The target is the replication-relaxation protein.

Target sequence: MVITERDKQVLLFLAKWRFATIEQFIKAKIFQTSRKRCYNRLLQLCKGRYIQSHRLARGQMYYHLLPDGAEMAGLNLPWYSRMFKGASDSTVVQYLVWCDYAQACNISYLSTRQAFQELSKASYDTLKRVIKGQDRFYYQNDILHALVADFGLSTKYLSERAAAYSKLPAAIKDRLTVVFLVFNDTKRNAVARAVRDSGLRVKLLKAKWKY

Starting minibinder sequence: DEFAPSDDDVANWFKRVKREAEAELAAGLKRPSADTRKLLRLIKEQLEKQIANTPAEEAADLRDMLKQVNEFLAL

Computed backbone of the complex, before any changes:
């Protein structure tokens, strides 16, 4: 098959986001066609062994990059398919949600290194104890945001994460807004209580993703 | 650098490969299988890249993982 520039955009999108849905490719304007025509092209890329499709237990189809796909896009990523082979549904859902959130808010995430550089001048060891690998960072309206999403976390654990962020030094809290994206009002209220009177700027968002 | 894996991605990957290596040793192998060692070498390469791009005082967790990888590869 002949690989087009649009196909390379699909491959680069998967390299960046790890996993993606058809809806995400369309939202990214990589495909400006019908969903059916998008599906048919992705199927050809799967037949060419550039990408692979799977389904979550709840039925959502998603795609990930294969080694030949990375090579076709001009990327040297020998770890990629091996790192995510056999990924659990919960791992896939996290990446799909991070992409959905970024598209909905029209933001780009910082790398982990960039995020630590923005905050680390005063207390890298402190930040390392508070920030978890599932947290994402981005700028919106020139304000640094930390995203803490509820990937099925307990109310107690979310309160502990909120309390940990609340205990950061004021110099760091003055530069940061923390967004808690949680499933329900119980969790939202628990986070609100944990940060009350702490000086932490917080946005509490209730959302339940379809995956 | 937007394609580089996060520290969490590499740590979770090592955790899974470590479980596999431990199961192989528990099954009676003298060292991890060739397939498992191939994965450990890829993990090693990623850890070395992350350490090279991390200030030395901030790389302790990465070095601990690298030490464990090297111990499996030395068997």
């Amino acid at each position: 098959m002949v690989i087009t520039e649009r196909d390379k955009q699909v491959l680069l999108f998967l390299a960046k986001w790890r996993f993606a849905t058809i809806e995400q490719f369309i939202k990214a304007k990589i495909f400006q066609t019908s969903r059916k025509r998008c599906y048919n092209r992705l199927l050809q890329l799967c037949k060419g062994r550039y990408i692979q499709s799977h389904r979550l237990a709840r039925g959502q189809m998603y795609y990930h990059l294969l080694p030949d796909g990375a090579e076709m896009a001009g990327l040297n990523l020998p770890w990629y398919s091996r790192m995510f082979k056999g990924a659990s549904d919960s791992t896939v859902v996290q990446y799909l949600v991070w992409c959905d959130y970024a598209q909905a808010c029209n933001i780009s995430y910082l790398s982990t290194r960039q995020a630590f550089q923005e905050l680390s001048k005063a207390s890298y060891d402190t930040l390392k104890r508070v920030i978890k690998g599932q947290d994402r960072f981005y700028y919106q309206n020139d304000i640094l945001h930390a995203l803490v999403a509820d990937f099925g976390l307990s109310t107690k654990y979310l309160s502990e994460r909120a309390a940990a962020y609340s205990k950061l030094p004021a110099a760091i809290k003055d530069r940061l807004t923390v967004v808690f994206l949680v499933f329900n009002d119980t969790k939202r209220n628990a986070v609100a209580r944990a940060v009350r009177d702490s000086g932490l700027r917080v946005k509490l968002l209730k959302a339940k993703w379809k995956y | 650098d937007e394609f580089a894996p996060s520290d969490d991605d590499v740590a979770n990957w090592f955790k899974r490969v470590k479980r596999e290596a431990e199961a192989e040793l528990a099954a009676g192998l003298k060292r991890p299988s060739a397939d498992t060692r191939k994965l450990l070498r890829l993990i090693k390469e990623q850890l070395e890249k992350q350490i090279a791009n991390t200030p030395a005082e901030e790389a302790a967790d990465l070095r601990d993982m690298l030490k464990q990888v090297n111990e499996f590869l030395a068997l």

All structures and changes in binding described here come from prediction, not measurement.

## Trial 1: position 3

The first replacement is F to Y at position 3, in the binder's N-terminal loop. F3 rests against target L12, A15, K16 and L75, and its backbone hydrogen-bonds to target R18. Computed binding goes down relative to the starting design, which is retained. The variant cannot be placed reliably, but the added hydroxyl may be poorly suited to this largely nonpolar patch.

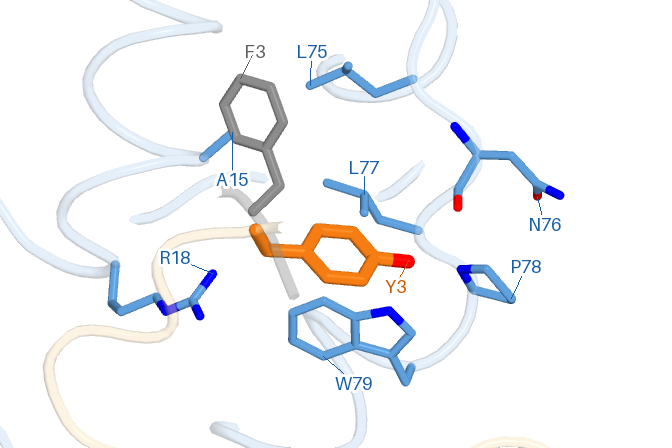
F to Y at position 3, overlaid on the earlier pose, with the old side chain gray, the new one orange and target residues including A15, R18 and L75 blue. In every panel, a dashed line is a polar contact in that particular model; the text goes by what most predictions agree on, which may be fewer bonds.

## Trial 2: position 61

In the binder's third helix, D61 only grazes target K128. With D to E at position 61, computed binding is essentially unchanged, and the replacement is not kept. The longer side chain forms a salt bridge with K128, which apparently adds little.

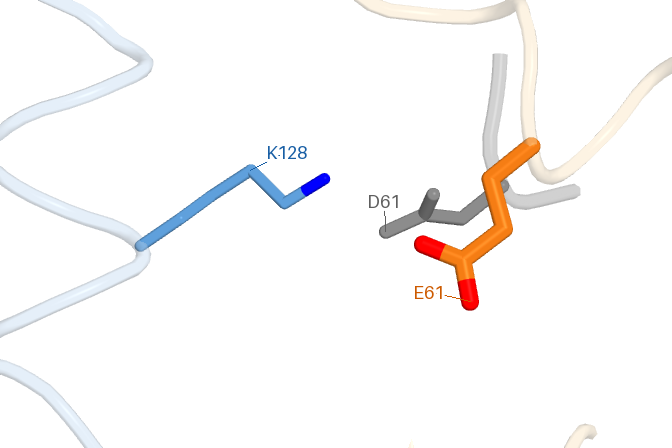
D to E at position 61, beside target K128.

## Trial 3: position 61

D to S at position 61 substitutes a small, neutral side chain for the acid near target K128. Computed binding holds steady, so D61 stays. Serine makes no lasting contact, while binder D9 now touches target F84. A charge at position 61 seems dispensable.

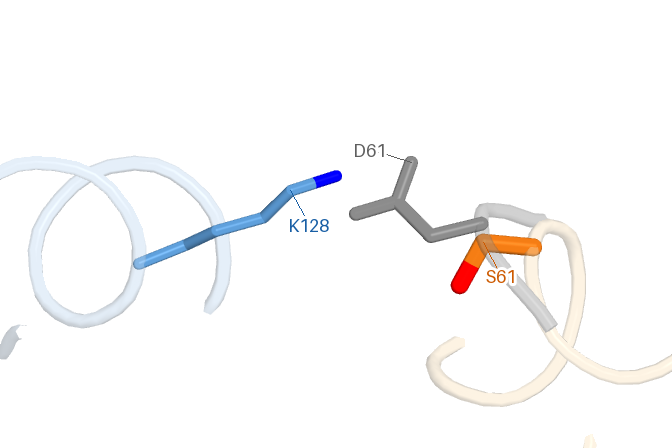
D to S at position 61, beside target K128.

## Trial 4: position 3

F to G at position 3 removes the ring that lies against target L12, A15, K16 and L75. Computed binding goes down sharply, and F3 is kept. No dependable bound arrangement emerges. Glycine probably leaves the patch uncovered and loosens the loop that hydrogen-bonds to target R18.

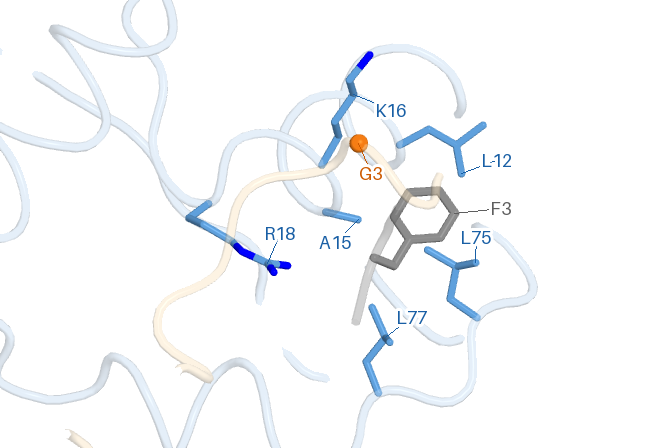
F to G at position 3, overlaid on the earlier pose, near target L12, A15, K16 and L75.

## Trial 5: position 9

The replacement is D to W at position 9, in the binder's first helix, where aspartate contacts target M83 and hydrogen-bonds to target Y95. Computed binding goes far down, and the variant is set aside. Its placement is uncertain, but a bulky indole seems unlikely to reproduce the carboxylate's hydrogen bond.

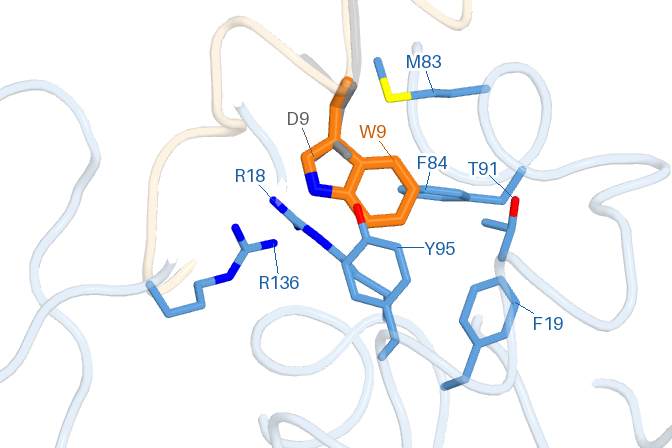
D to W at position 9, overlaid on the earlier pose, near target R18, M83, F84 and Y95.

## Trial 6: position 9

D to I at position 9 puts a branched hydrocarbon where aspartate meets target M83 and Y95. Computed binding drops steeply, leaving the start as the best design so far. Again the complex is not reliably modelled. Isoleucine and tryptophan differ greatly in shape, which suggests that losing the carboxylate is the shared problem.

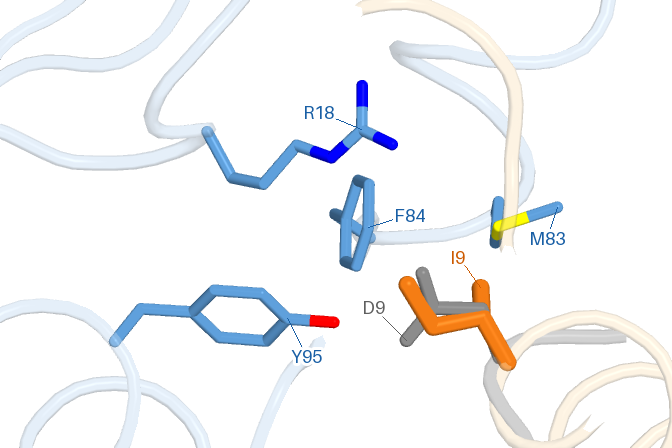
D to I at position 9, overlaid on the earlier pose, with target R18, M83, F84 and Y95.

## Trial 7: position 39

Binder L39, in the second helix, leans on target R82. With L to E at position 39, computed binding goes up greatly, and the replacement is carried forward. E39 still lies against R82, while binder D35 gains a salt bridge to that arginine and binder R16 gains a hydrogen bond to its backbone. An acid probably suits this positive surface better than leucine and helps nearby residues settle around it.

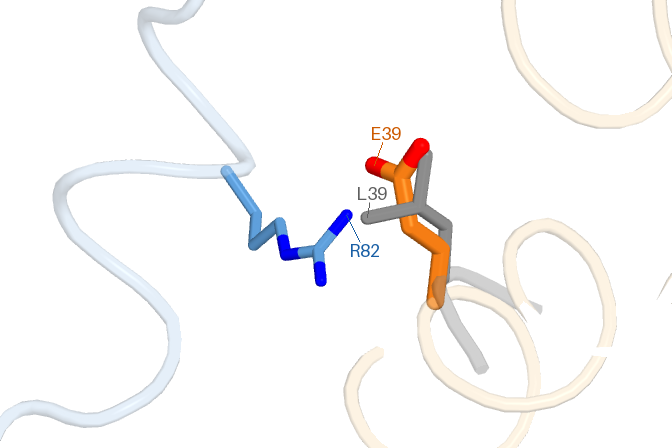
L to E at position 39, beside target R82.

## Trial 8: position 16

Next is R to I at position 16, in the binder's first helix, where arginine hydrogen-bonds to the backbone of target R82 and M83. Computed binding falls far below that of the best design so far, so R16 remains. The model gives no trustworthy contacts, but isoleucine's side chain cannot donate hydrogen bonds, a likely cause.

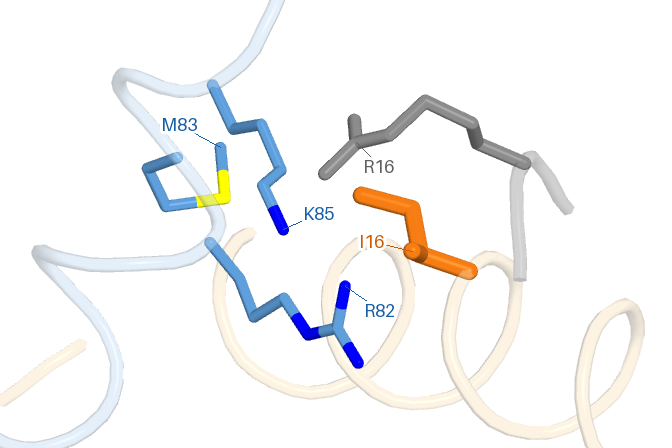
R to I at position 16, with target R82, M83 and K85.

## Trial 9: position 7

D to E at position 7 lengthens an acid in the binder's first helix that has no consistent target partner. Computed binding goes up, and E7 joins E39 in the best design so far. E7 forms a salt bridge with target R113, and binder E58 gains a backbone hydrogen bond to target Y124. The extra methylene plausibly brings the charge within reach of the arginine.

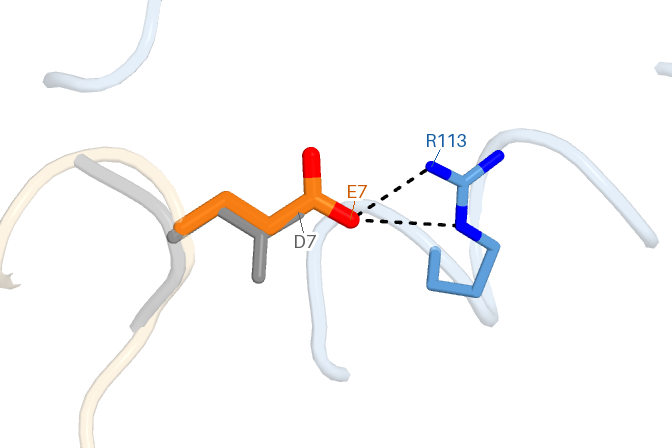
D to E at position 7, beside target R113.

## Trial 10: position 46

In the binder's second helix, Q46 sits against target W79. Q to E at position 46 leaves computed binding about level and is not adopted. The similarly shaped glutamate preserves the W79 contact, suggesting that charge matters little here. Binder E39 gains a salt bridge with target K85, without evident benefit.

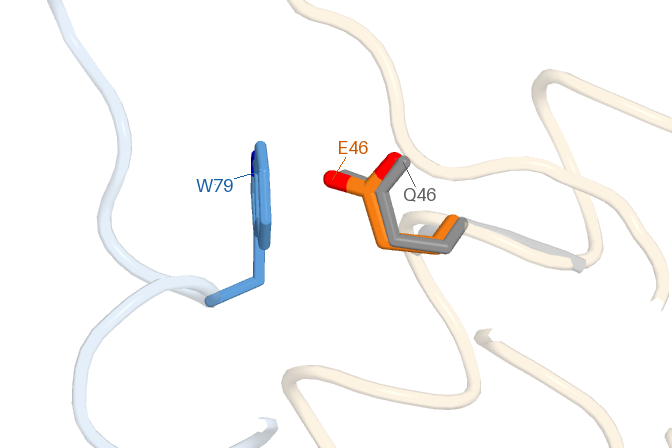
Q to E at position 46, beside target W79.

## Trial 11: position 16

R to M at position 16 puts a flexible, nonpolar chain in place of the arginine bonded to the backbone of target R82 and M83. Computed binding goes down by a wide margin, and arginine is retained.

M16 touches target R82 without those hydrogen bonds. Binder D9 and E20 gain salt bridges with target R18 and R82, respectively, and binder W13 reaches target P78. However, binder F3 and A4 lose their backbone bonds to R18, and binder P5 leaves M83. Together with the isoleucine result, this suggests that arginine's hydrogen bonds help position the whole binder.

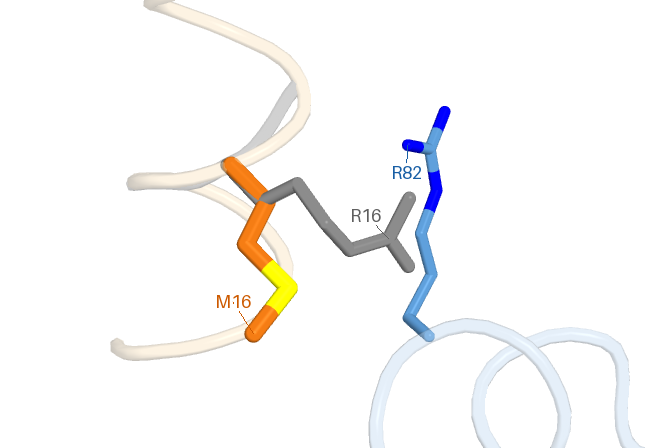
R to M at position 16, beside target R82, with the earlier binder overlaid on the new pose.

## Trial 12: position 13

W to M at position 13 alters a residue of the binder's first helix that nestles against target W79, R82 and M83. The result is a large fall in computed binding, so W13 stays. The variant's binding mode is unresolved, but methionine probably lacks the broad, flat surface needed to span these residues.

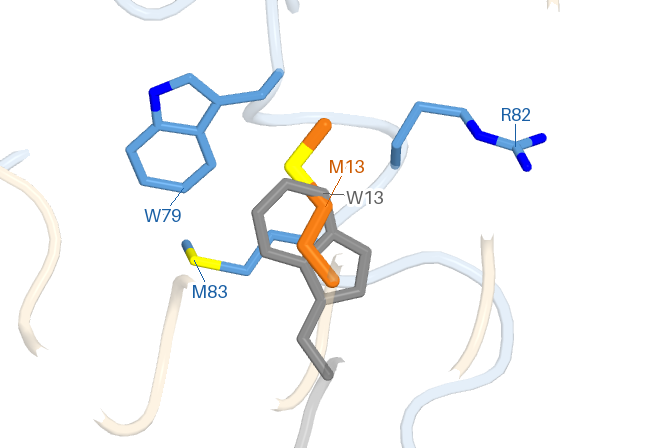
W to M at position 13, with target W79, R82 and M83.

## Trial 13: position 2

E2, in the binder's N-terminal loop, forms a salt bridge with target K16. After E to P at position 2, computed binding hardly moves, and the replacement is not carried forward. Proline has no persistent target contact, so the bridge appears to contribute little.

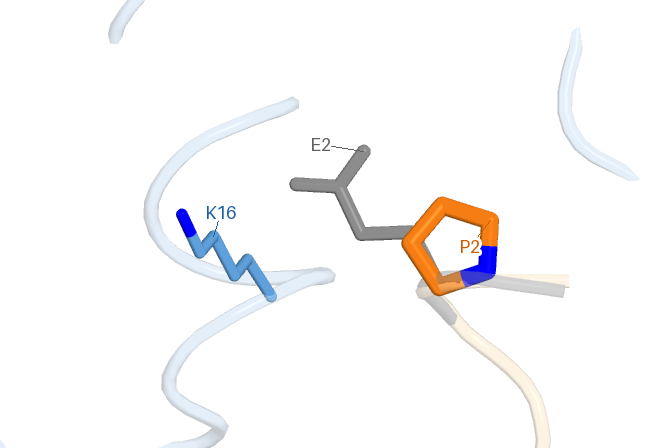
E to P at position 2, beside target K16.

## Trial 14: position 4

A to T at position 4 enlarges a binder loop residue whose backbone hydrogen-bonds to target R18. Computed binding goes down steeply, and alanine is kept. T4 only brushes R18, and binder F3 also loses its bond to that residue. The salt bridge from binder E7 to target R113 disappears, as does the bond from binder R16 to the backbone of target M83. Threonine's branched side chain may shift the loop and, with it, the adjoining helix.

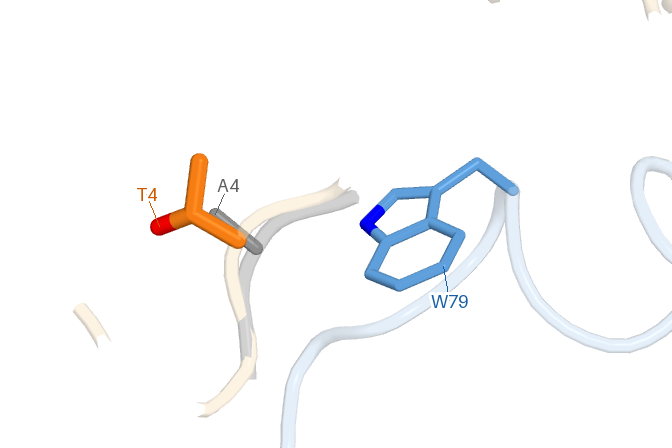
A to T at position 4, with target W79.

## Trial 15: position 55

Binder P55, in the loop before the third helix, makes marginal contact with target R113. P to Y at position 55 sends computed binding down, so proline remains. Tyrosine merely skims target S120, and binder E58 loses a salt bridge with R113. Proline's rigidity may help hold E58 in place.

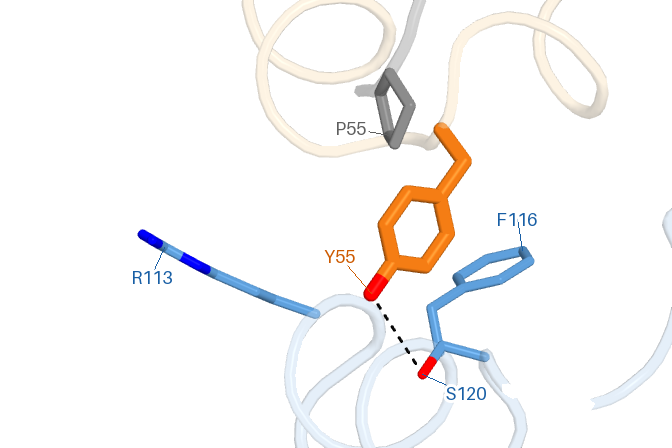
P to Y at position 55, with target R113, F116 and S120.

## Trial 16: position 9

D to E at position 9 extends the acid that contacts target M83 and hydrogen-bonds to target Y95. Computed binding goes up, and the replacement is kept. E9 retains both interactions, also rests against Y95 and forms a salt bridge with target R18. Binder D35 gains a bridge to target K85. Unlike tryptophan and isoleucine, glutamate preserves the carboxylate, and its reach probably lets it engage R18 and Y95 together.

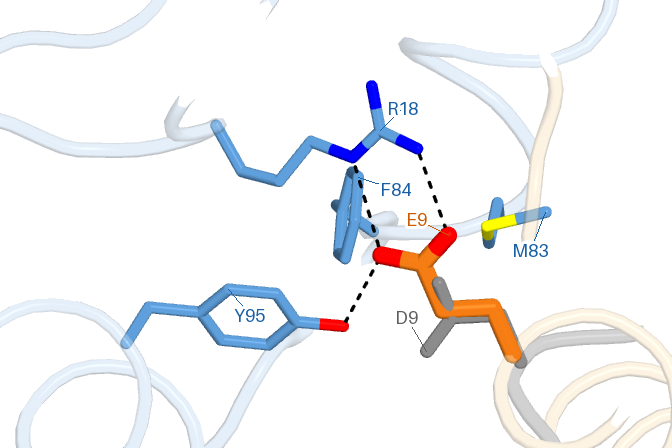
D to E at position 9, with target R18, M83, F84 and Y95.

## The resulting design

The best design overall combines L to E at position 39 with D to E at positions 7 and 9. Its computed binding is far above that of the start, and its interface is predicted with confidence.

Final sequence: DEFAPSEDEVANWFKRVKREAEAELAAGLKRPSADTRKELRLIKEQLEKQIANTPAEEAADLRDMLKQVNEFLAL

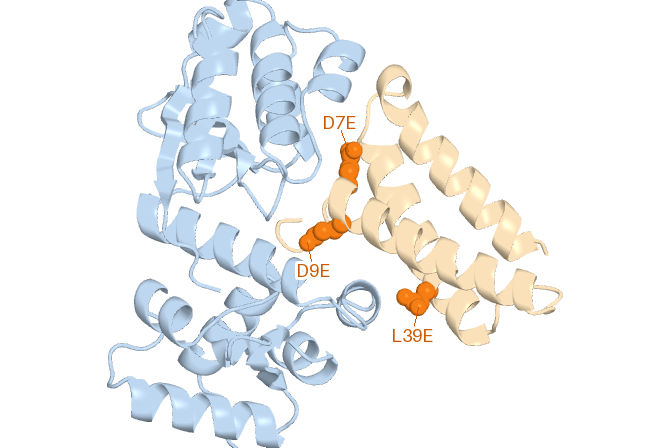
The final complex, with the target pale blue, the binder pale orange and the side chains that differ from the start shown as orange spheres.

## What the predictions favor

The predictions favor aromatic packing supported by well-placed acids. Binder F3 covers the patch around target L12, A15 and L75, while binder W13 spans target W79, R82 and M83. A small residue at binder position 4 appears to preserve the backbone bonds to target R18, and arginine at position 16 supplies hydrogen bonds to the target backbone.

Glutamate is preferred at binder positions 7, 9 and 39, facing target R113, R18 with Y95, and R82 with K85, respectively. A salt bridge does not guarantee a predicted gain, however: making one at binder position 61 or removing one at position 2 changes little.

On the binder, the predictions argue against tyrosine or glycine at position 3, threonine at 4, hydrophobic replacements at 9 or 16, giving up the aromatic ring at 13, and exchanging proline for tyrosine at 55.